Side-chain swaps in a minibinder against cytochrome c oxidase assembly factor 6

The target was cytochrome c oxidase assembly factor 6 homolog, a small mitochondrial protein.

Target sequence: MAAPSMKERQVCWGARDEYWKCLDKNEDDASQCKKLRSSFESSCPQQWIKYFDKRREYLKFKEKFEAGQFQPSDSTSKS

The binding site was largely helical. It mixed the target's aromatic Trp13, Trp48, Tyr51, Tyr58 and Phe61 with positively charged residues such as Arg9, Lys54 and Arg55. The binder had 77 residues, with two helices joined by a loop.

Starting binder sequence: NHPPTLREQIRENQSSPREMRRLLAKQERQLAAAQAGRAKEGEIVPTPEEVAHIRELIQEYITMIERLTIALIKANQ

The two are predicted to dock like this:
Amino acid sequence: MAAPSMKERQVCWGARDEYWKCLDKNEDDASQCKKLRSSFESSCPQQWIKYFDKRREYLKFKEKFEAGQFQPSDSTSKS
Amino acid sequence: NHPPTLREQIRENQSSPREMRRLLAKQERQLAAAQAGRAKEGEIVPTPEEVAHIRELIQEYITMIERLTIALIKANQ
Repeated sequence: MAAPSMKERQVCWGARDEYWKCLDKNEDDASQCKKLRSSFESSCPQQWIKYFDKRREYLKFKEKFEAGQFQPSDSTSKS
Repeated sequence: NHPPTLREQIRENQSSPREMRRLLAKQERQLAAAQAGRAKEGEIVPTPEEVAHIRELIQEYITMIERLTIALIKANQ
């Protein structure tokens, strides 16, 4: 008897992928991706939504850090 | 126009490892139950590889927060 979670996994992961593609195309402007966000939220258990959101948040955070886009502090002189 | 500061990023991300550890514990329980033949029907059970990815993400958050903290300390010297 096949585990029912495999089909639900495919639906959930697929909805995540479409939502992430939309975010990539729209520079992370979620307001342009509301329909896909709703599909992602309805297709995935809440724990997976939280995990996927944190994973994407981390990847964007890492990109900014590696590009040197964080200021060290306001204590340094600008001139 | 101003890029975010290191202090702001540390503050925004301090709770992330704790939140991810809660998710990890839940998914480890689901995997263990499935391996023992006790998976609930309709539940999305993580694979061992998916659980490992969550552990890696937690470690990456911890490491990145440490790097931000070190960078902040050096900037203040």

All structures and binding outcomes here came from computer predictions, not from measurements.

The first variant swapped the binder's leucine 23 to phenylalanine, and predicted affinity was higher. From the first helix, leucine had rested against the target's Gln47, Lys50 and Tyr51, and phenylalanine exchanged the Lys50 contact for one with Trp48. Its broad, nonpolar ring probably suited the two aromatic neighbours. Elsewhere, the binder's Glu50 gained a hydrogen bond to the target's Trp13. This became the working design, the base for further swaps.

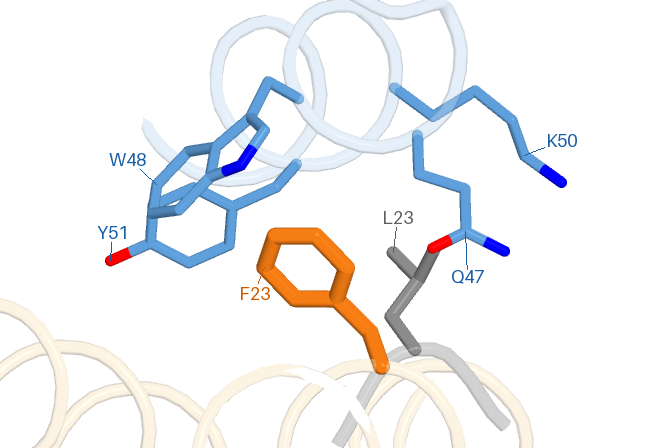
Leucine 23 (gray) to phenylalanine (orange), with the target's Gln47, Trp48, Lys50 and Tyr51 in blue. These views use one predicted model apiece and draw its polar contacts as dashes; the text counts only contacts that most of the models share.

Swapping leucine 6 to tyrosine left predicted affinity about the same. Early in the first helix, leucine had only grazed the target's Phe70, whereas tyrosine lay against Phe70, Gln71 and Pro72 and formed a backbone hydrogen bond with Gln71. The added contact brought no evident benefit, and leucine stayed.

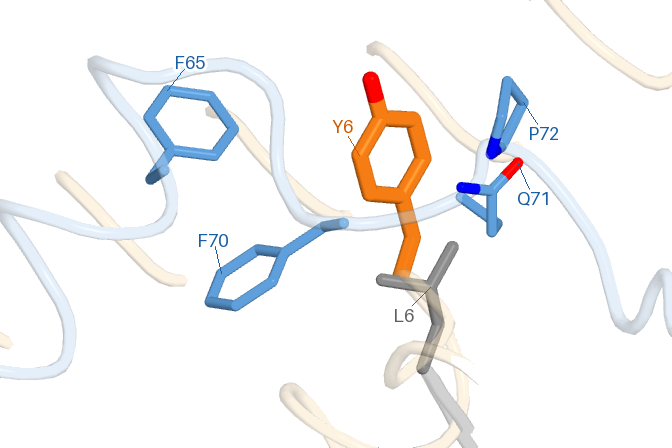
Leucine 6 to tyrosine, with the target's Phe65, Phe70, Gln71 and Pro72.

With glutamate 50 changed to tyrosine, the variant was expected to be a far weaker binder. This second-helix glutamate had formed a salt bridge with the target's Arg9 and a hydrogen bond with Trp13. Tyrosine is bulkier and lacks the negative charge, which probably mattered, although the variant could not be placed reliably on the target. Glutamate was retained.

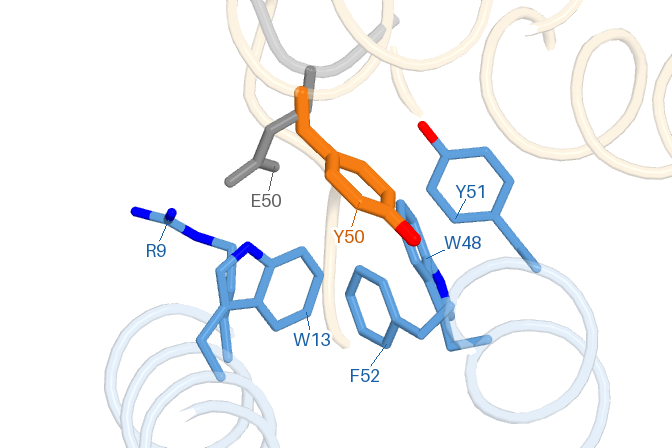
Glutamate 50 to tyrosine, overlaid on the earlier pose, with the target's Arg9, Trp13, Trp48, Tyr51 and Phe52.

Changing tyrosine 61 to aspartate made predicted affinity much lower. From the second helix, tyrosine had leaned on the target's Tyr58 and hydrogen-bonded to the backbone of Lys54. No dependable binding arrangement emerged for the variant, plausibly because a short, charged side chain could supply neither the ring nor the reach. The swap was dropped.

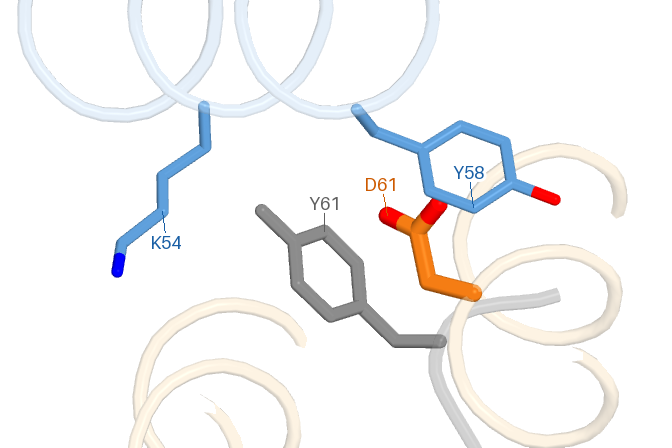
Tyrosine 61 to aspartate, overlaid on the earlier pose, with the target's Lys54 and Tyr58.

The variant taking glutamate 60 to histidine was expected to be a stronger binder. Glutamate, in the second helix, had touched only the target's Tyr58, while histidine met both Tyr58 and Phe61, suggesting that a ring suited this aromatic patch better than an acid did. The binder also shifted, bringing its Ile44 against the target's Trp48 and its His53 against the target's Arg55, while its own Tyr61 lost both contacts. The gain may therefore have been spread across the interface. His60 joined Phe23 in the working design.

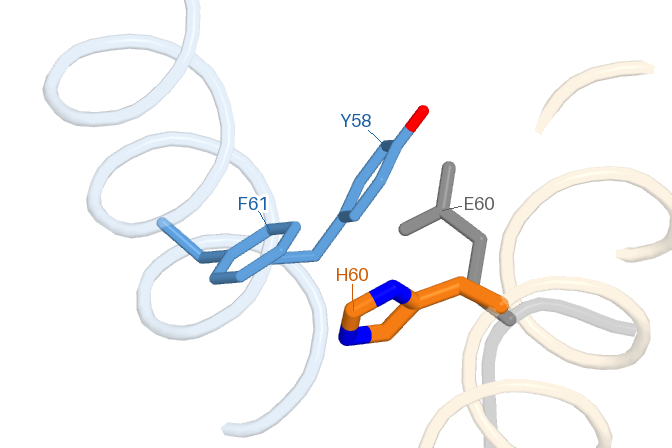
Glutamate 60 to histidine, with the old binder overlaid on the new pose beside the target's Tyr58 and Phe61.

Replacing isoleucine 44 with tryptophan lowered predicted affinity. This loop isoleucine had nestled among the target's Cys12, Trp13, Pro45 and Trp48. Tryptophan kept both aromatic partners and reached Arg9, but lost Cys12 and Pro45. The binder moved, and its Pro46 came away from the target's Trp48. The double ring was probably too large for the space, so isoleucine stayed.

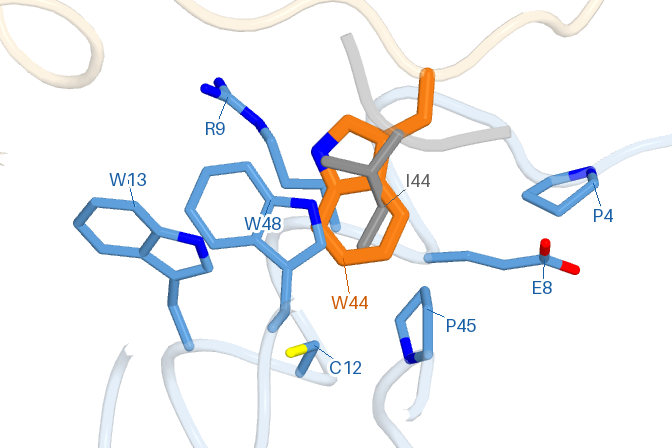
Isoleucine 44 to tryptophan, with target residues including Arg9, Cys12, Trp13, Pro45 and Trp48.

Valine 45 to threonine made little difference to predicted affinity and was not kept. Either loop residue only brushed the target's Arg9. The two are similar in shape, and the added hydroxyl apparently found no partner on the target.

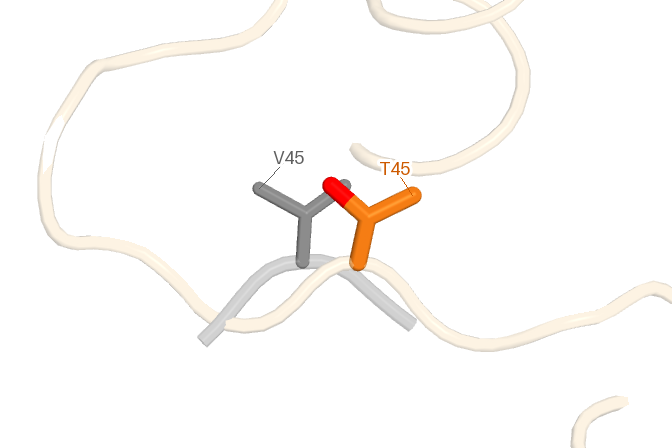
Valine 45 to threonine, with no target residue near enough to draw.

When glutamate 50 was swapped to phenylalanine, predicted affinity was far lower. The links to the target's Arg9 and Trp13 vanished, the binder sat in a different orientation, and phenylalanine found no consistent contact. Both aromatic replacements thus pointed to a need for glutamate's charge, its slimmer shape, or both. The working design kept Glu50.

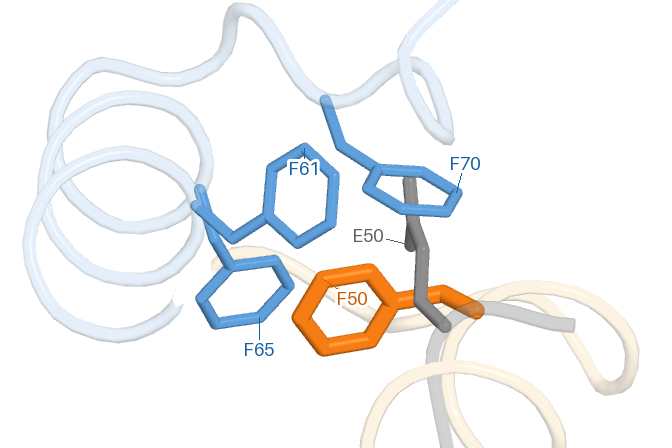
Glutamate 50 to phenylalanine, with the old binder overlaid on the new pose beside the target's Phe61, Phe65 and Phe70.

Proline 17 to alanine gave a variant expected to be a stronger binder. Neither residue made a lasting contact with the target, so the effect was probably indirect. Proline lacks a backbone amide hydrogen and restricts local geometry, and alanine may have let the first helix settle more favorably. Nearby, the binder's Glu19 gained a salt bridge to the target's Lys54, and its Met20 met the target's Tyr51. In the other helix, Met64 gained contact with the target's Phe61, while Leu57 left the target's Arg55. Ala17 was carried forward.

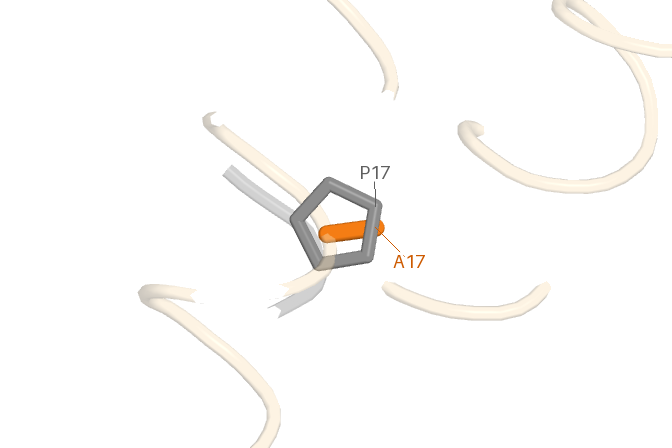
Proline 17 to alanine, with no target residue near enough to draw.

After the swap of arginine 67 to tyrosine, predicted affinity was essentially unchanged. Late in the second helix, arginine had only skimmed the target's Phe61 and Phe65, and tyrosine engaged neither steadily. With little contact to lose and none gained, arginine remained.

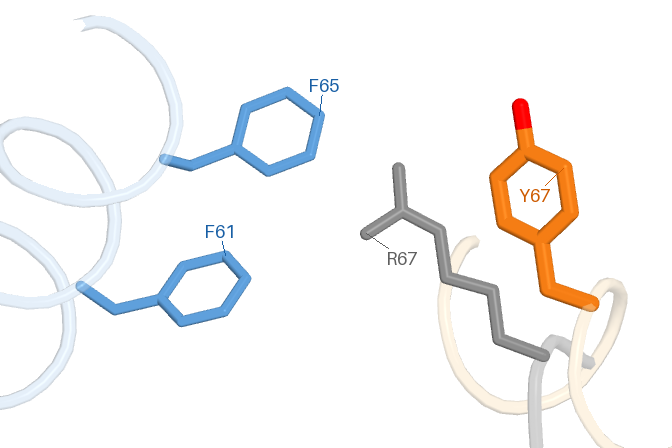
Arginine 67 to tyrosine, with the target's Phe61 and Phe65.

The variant changing glutamate 41 to proline was expected to bind about as well as the working design. Glutamate had made glancing contact with the target's Met1 and Pro4, and proline had no regular partner. The binder's loop seemed to tolerate a stiffer residue here, but the swap was not adopted.

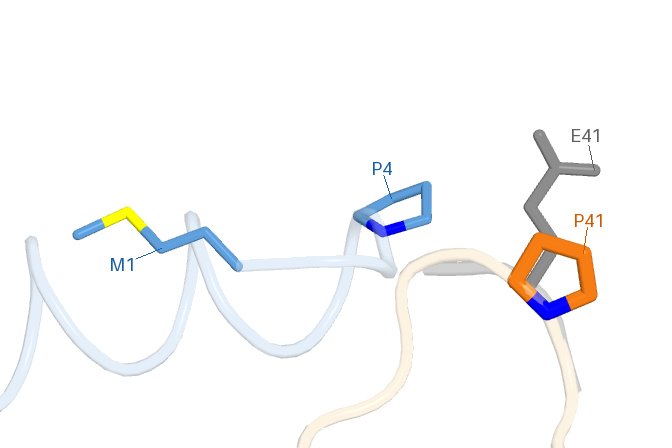
Glutamate 41 to proline, with the target's Met1 and Pro4.

Glutamate 56 to isoleucine held predicted affinity roughly level. In the second helix, glutamate had formed a salt bridge with the target's Lys62 and had both touched and hydrogen-bonded to Tyr58. Isoleucine kept only the packing against Tyr58. Polar bonds must compete with water, so these may have been worth little, or nonpolar contact may have compensated. Glutamate stayed.

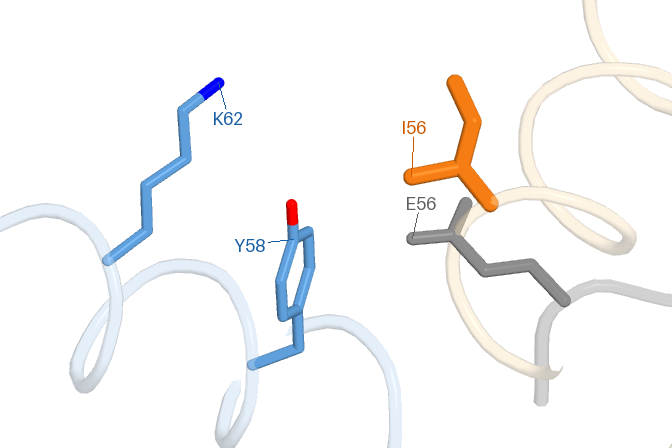
Glutamate 56 to isoleucine, with the target's Tyr58 and Lys62.

Shortening methionine 64 to alanine had no clear effect on predicted affinity. Methionine had reached from the second helix to the target's Phe61, and alanine lost that contact. It appeared dispensable, perhaps because the binder's His60 also lay against that ring. The working design retained methionine.

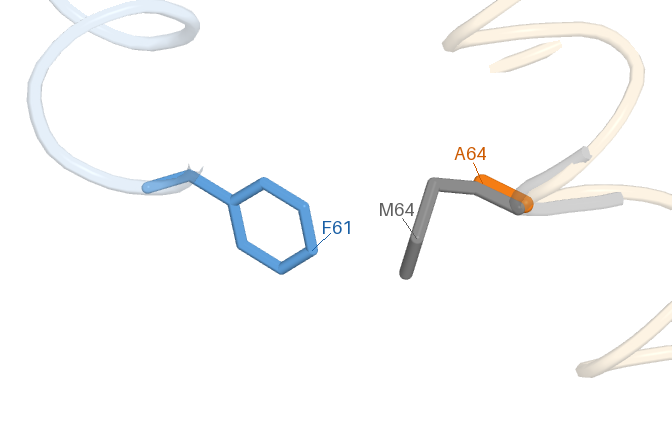
Methionine 64 to alanine, with the target's Phe61.

With glutamate 19 swapped to aspartate, expected binding strength was much as before. Glutamate had bridged from the first helix to the target's Lys50 and Lys54, whereas aspartate, one carbon shorter, held neither. These salt bridges seemed to add little, which also cautioned against crediting the Ala17 result to the Lys54 bridge alone. The swap was set aside.

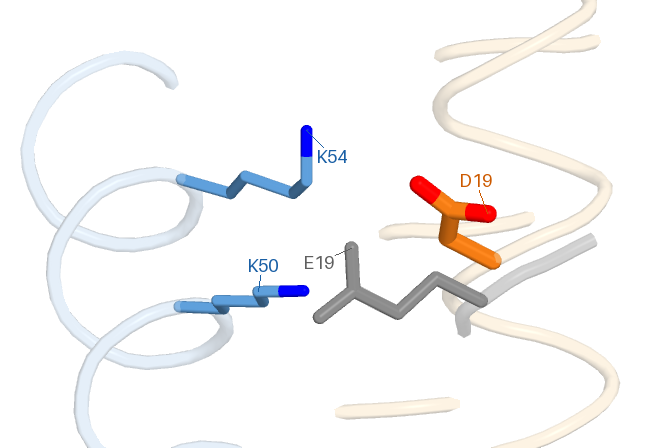
Glutamate 19 to aspartate, with the target's Lys50 and Lys54.

Turning glutamate 43 to glutamine produced a similar predicted affinity. The loop glutamate had lightly touched the target's Ser5 and Glu8. Glutamine made a backbone hydrogen bond with Ser5, and the binder's Ile44 gained contact with the target's Glu8. These small additions had no apparent payoff, and the swap was not kept.

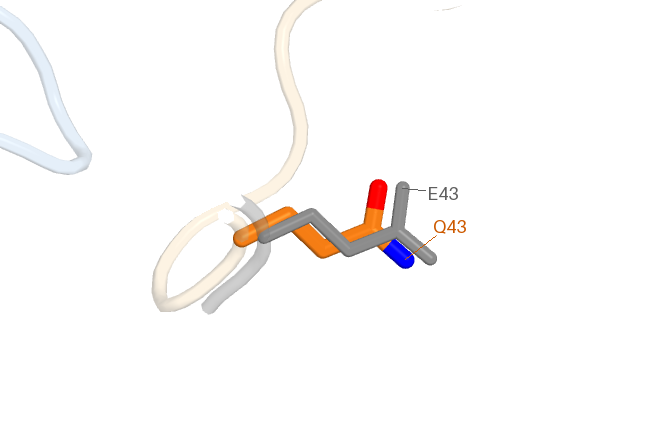
Glutamate 43 to glutamine, with no target residue near enough to draw.

Serine 16 to asparagine was expected to make neither a stronger nor a weaker binder. Both small polar residues hydrogen-bonded from the first helix to the target's Lys54, which probably made them interchangeable. The binder's Ile44 gained contact with the target's Cys12, and its Glu19 lost the bridge to the target's Lys50. Serine remained.

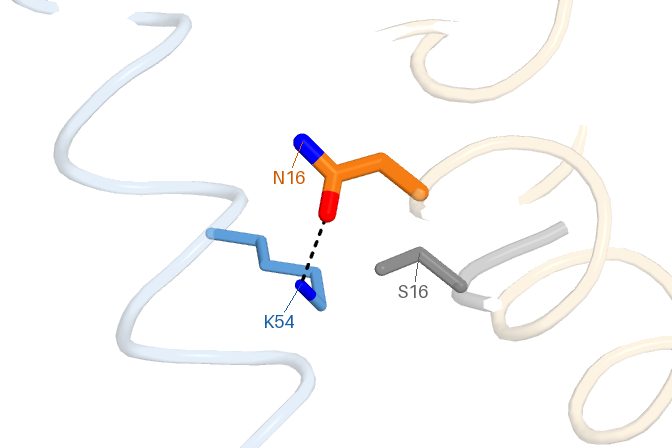
Serine 16 to asparagine, with the target's Lys54.

Swapping phenylalanine 23 to tyrosine left predicted affinity far lower. The ring still met the target's Gln47 and Tyr51, but both it and the binder's Gln27 lost contact with the target's Trp48. Leucine had also lacked the Trp48 contact, so that loss may not have been the whole explanation. The added hydroxyl may have crowded the site or been costly to bury. Phenylalanine was retained.

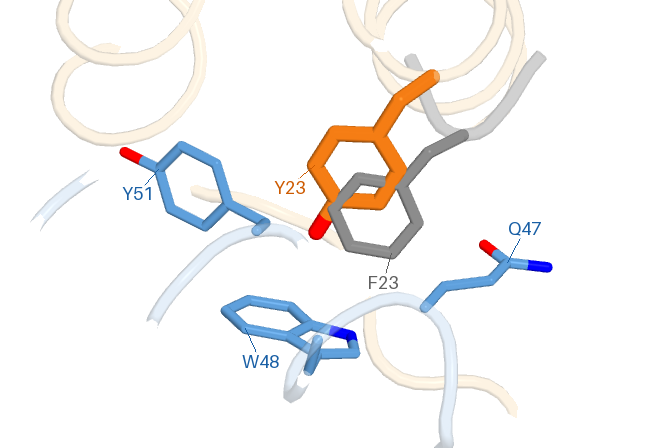
Phenylalanine 23 to tyrosine, with the target's Gln47, Trp48 and Tyr51.

The best design overall combined leucine 23 to phenylalanine, glutamate 60 to histidine and proline 17 to alanine. It was expected to be a far stronger binder than the starting design, and its interface was modelled with confidence.

Final binder sequence: NHPPTLREQIRENQSSAREMRRFLAKQERQLAAAQAGRAKEGEIVPTPEEVAHIRELIQHYITMIERLTIALIKANQ

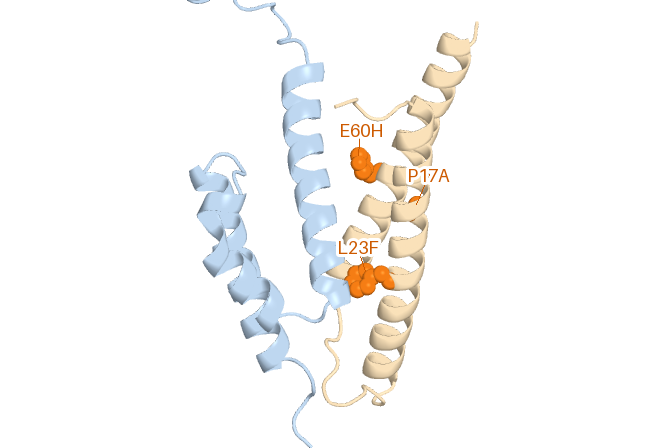
The final complex, with the target pale blue, the binder pale orange and the swapped side chains as orange spheres.

The predictions favored a binder that covered the target's aromatic residues with closely fitting side chains. At binder position 23, that meant phenylalanine against the target's Trp48 and Tyr51, ahead of leucine and well ahead of tyrosine. Position 44 suited isoleucine rather than bulky tryptophan beside the target's Trp13 and Trp48, and position 60 suited histidine over glutamate against the target's Tyr58 and Phe61. The clearest polar requirement was glutamate at 50, paired with the target's Arg9 and Trp13, where both aromatic replacements were strongly disfavored.

The predictions also favored alanine over proline at binder position 17, and tyrosine over aspartate at 61, although that comparison preceded the shift that removed the tyrosine's contacts. Binder positions 6, 16, 19, 41, 43, 45, 56, 64 and 67 each tolerated the one swap tried, even where a salt bridge or packing contact came or went.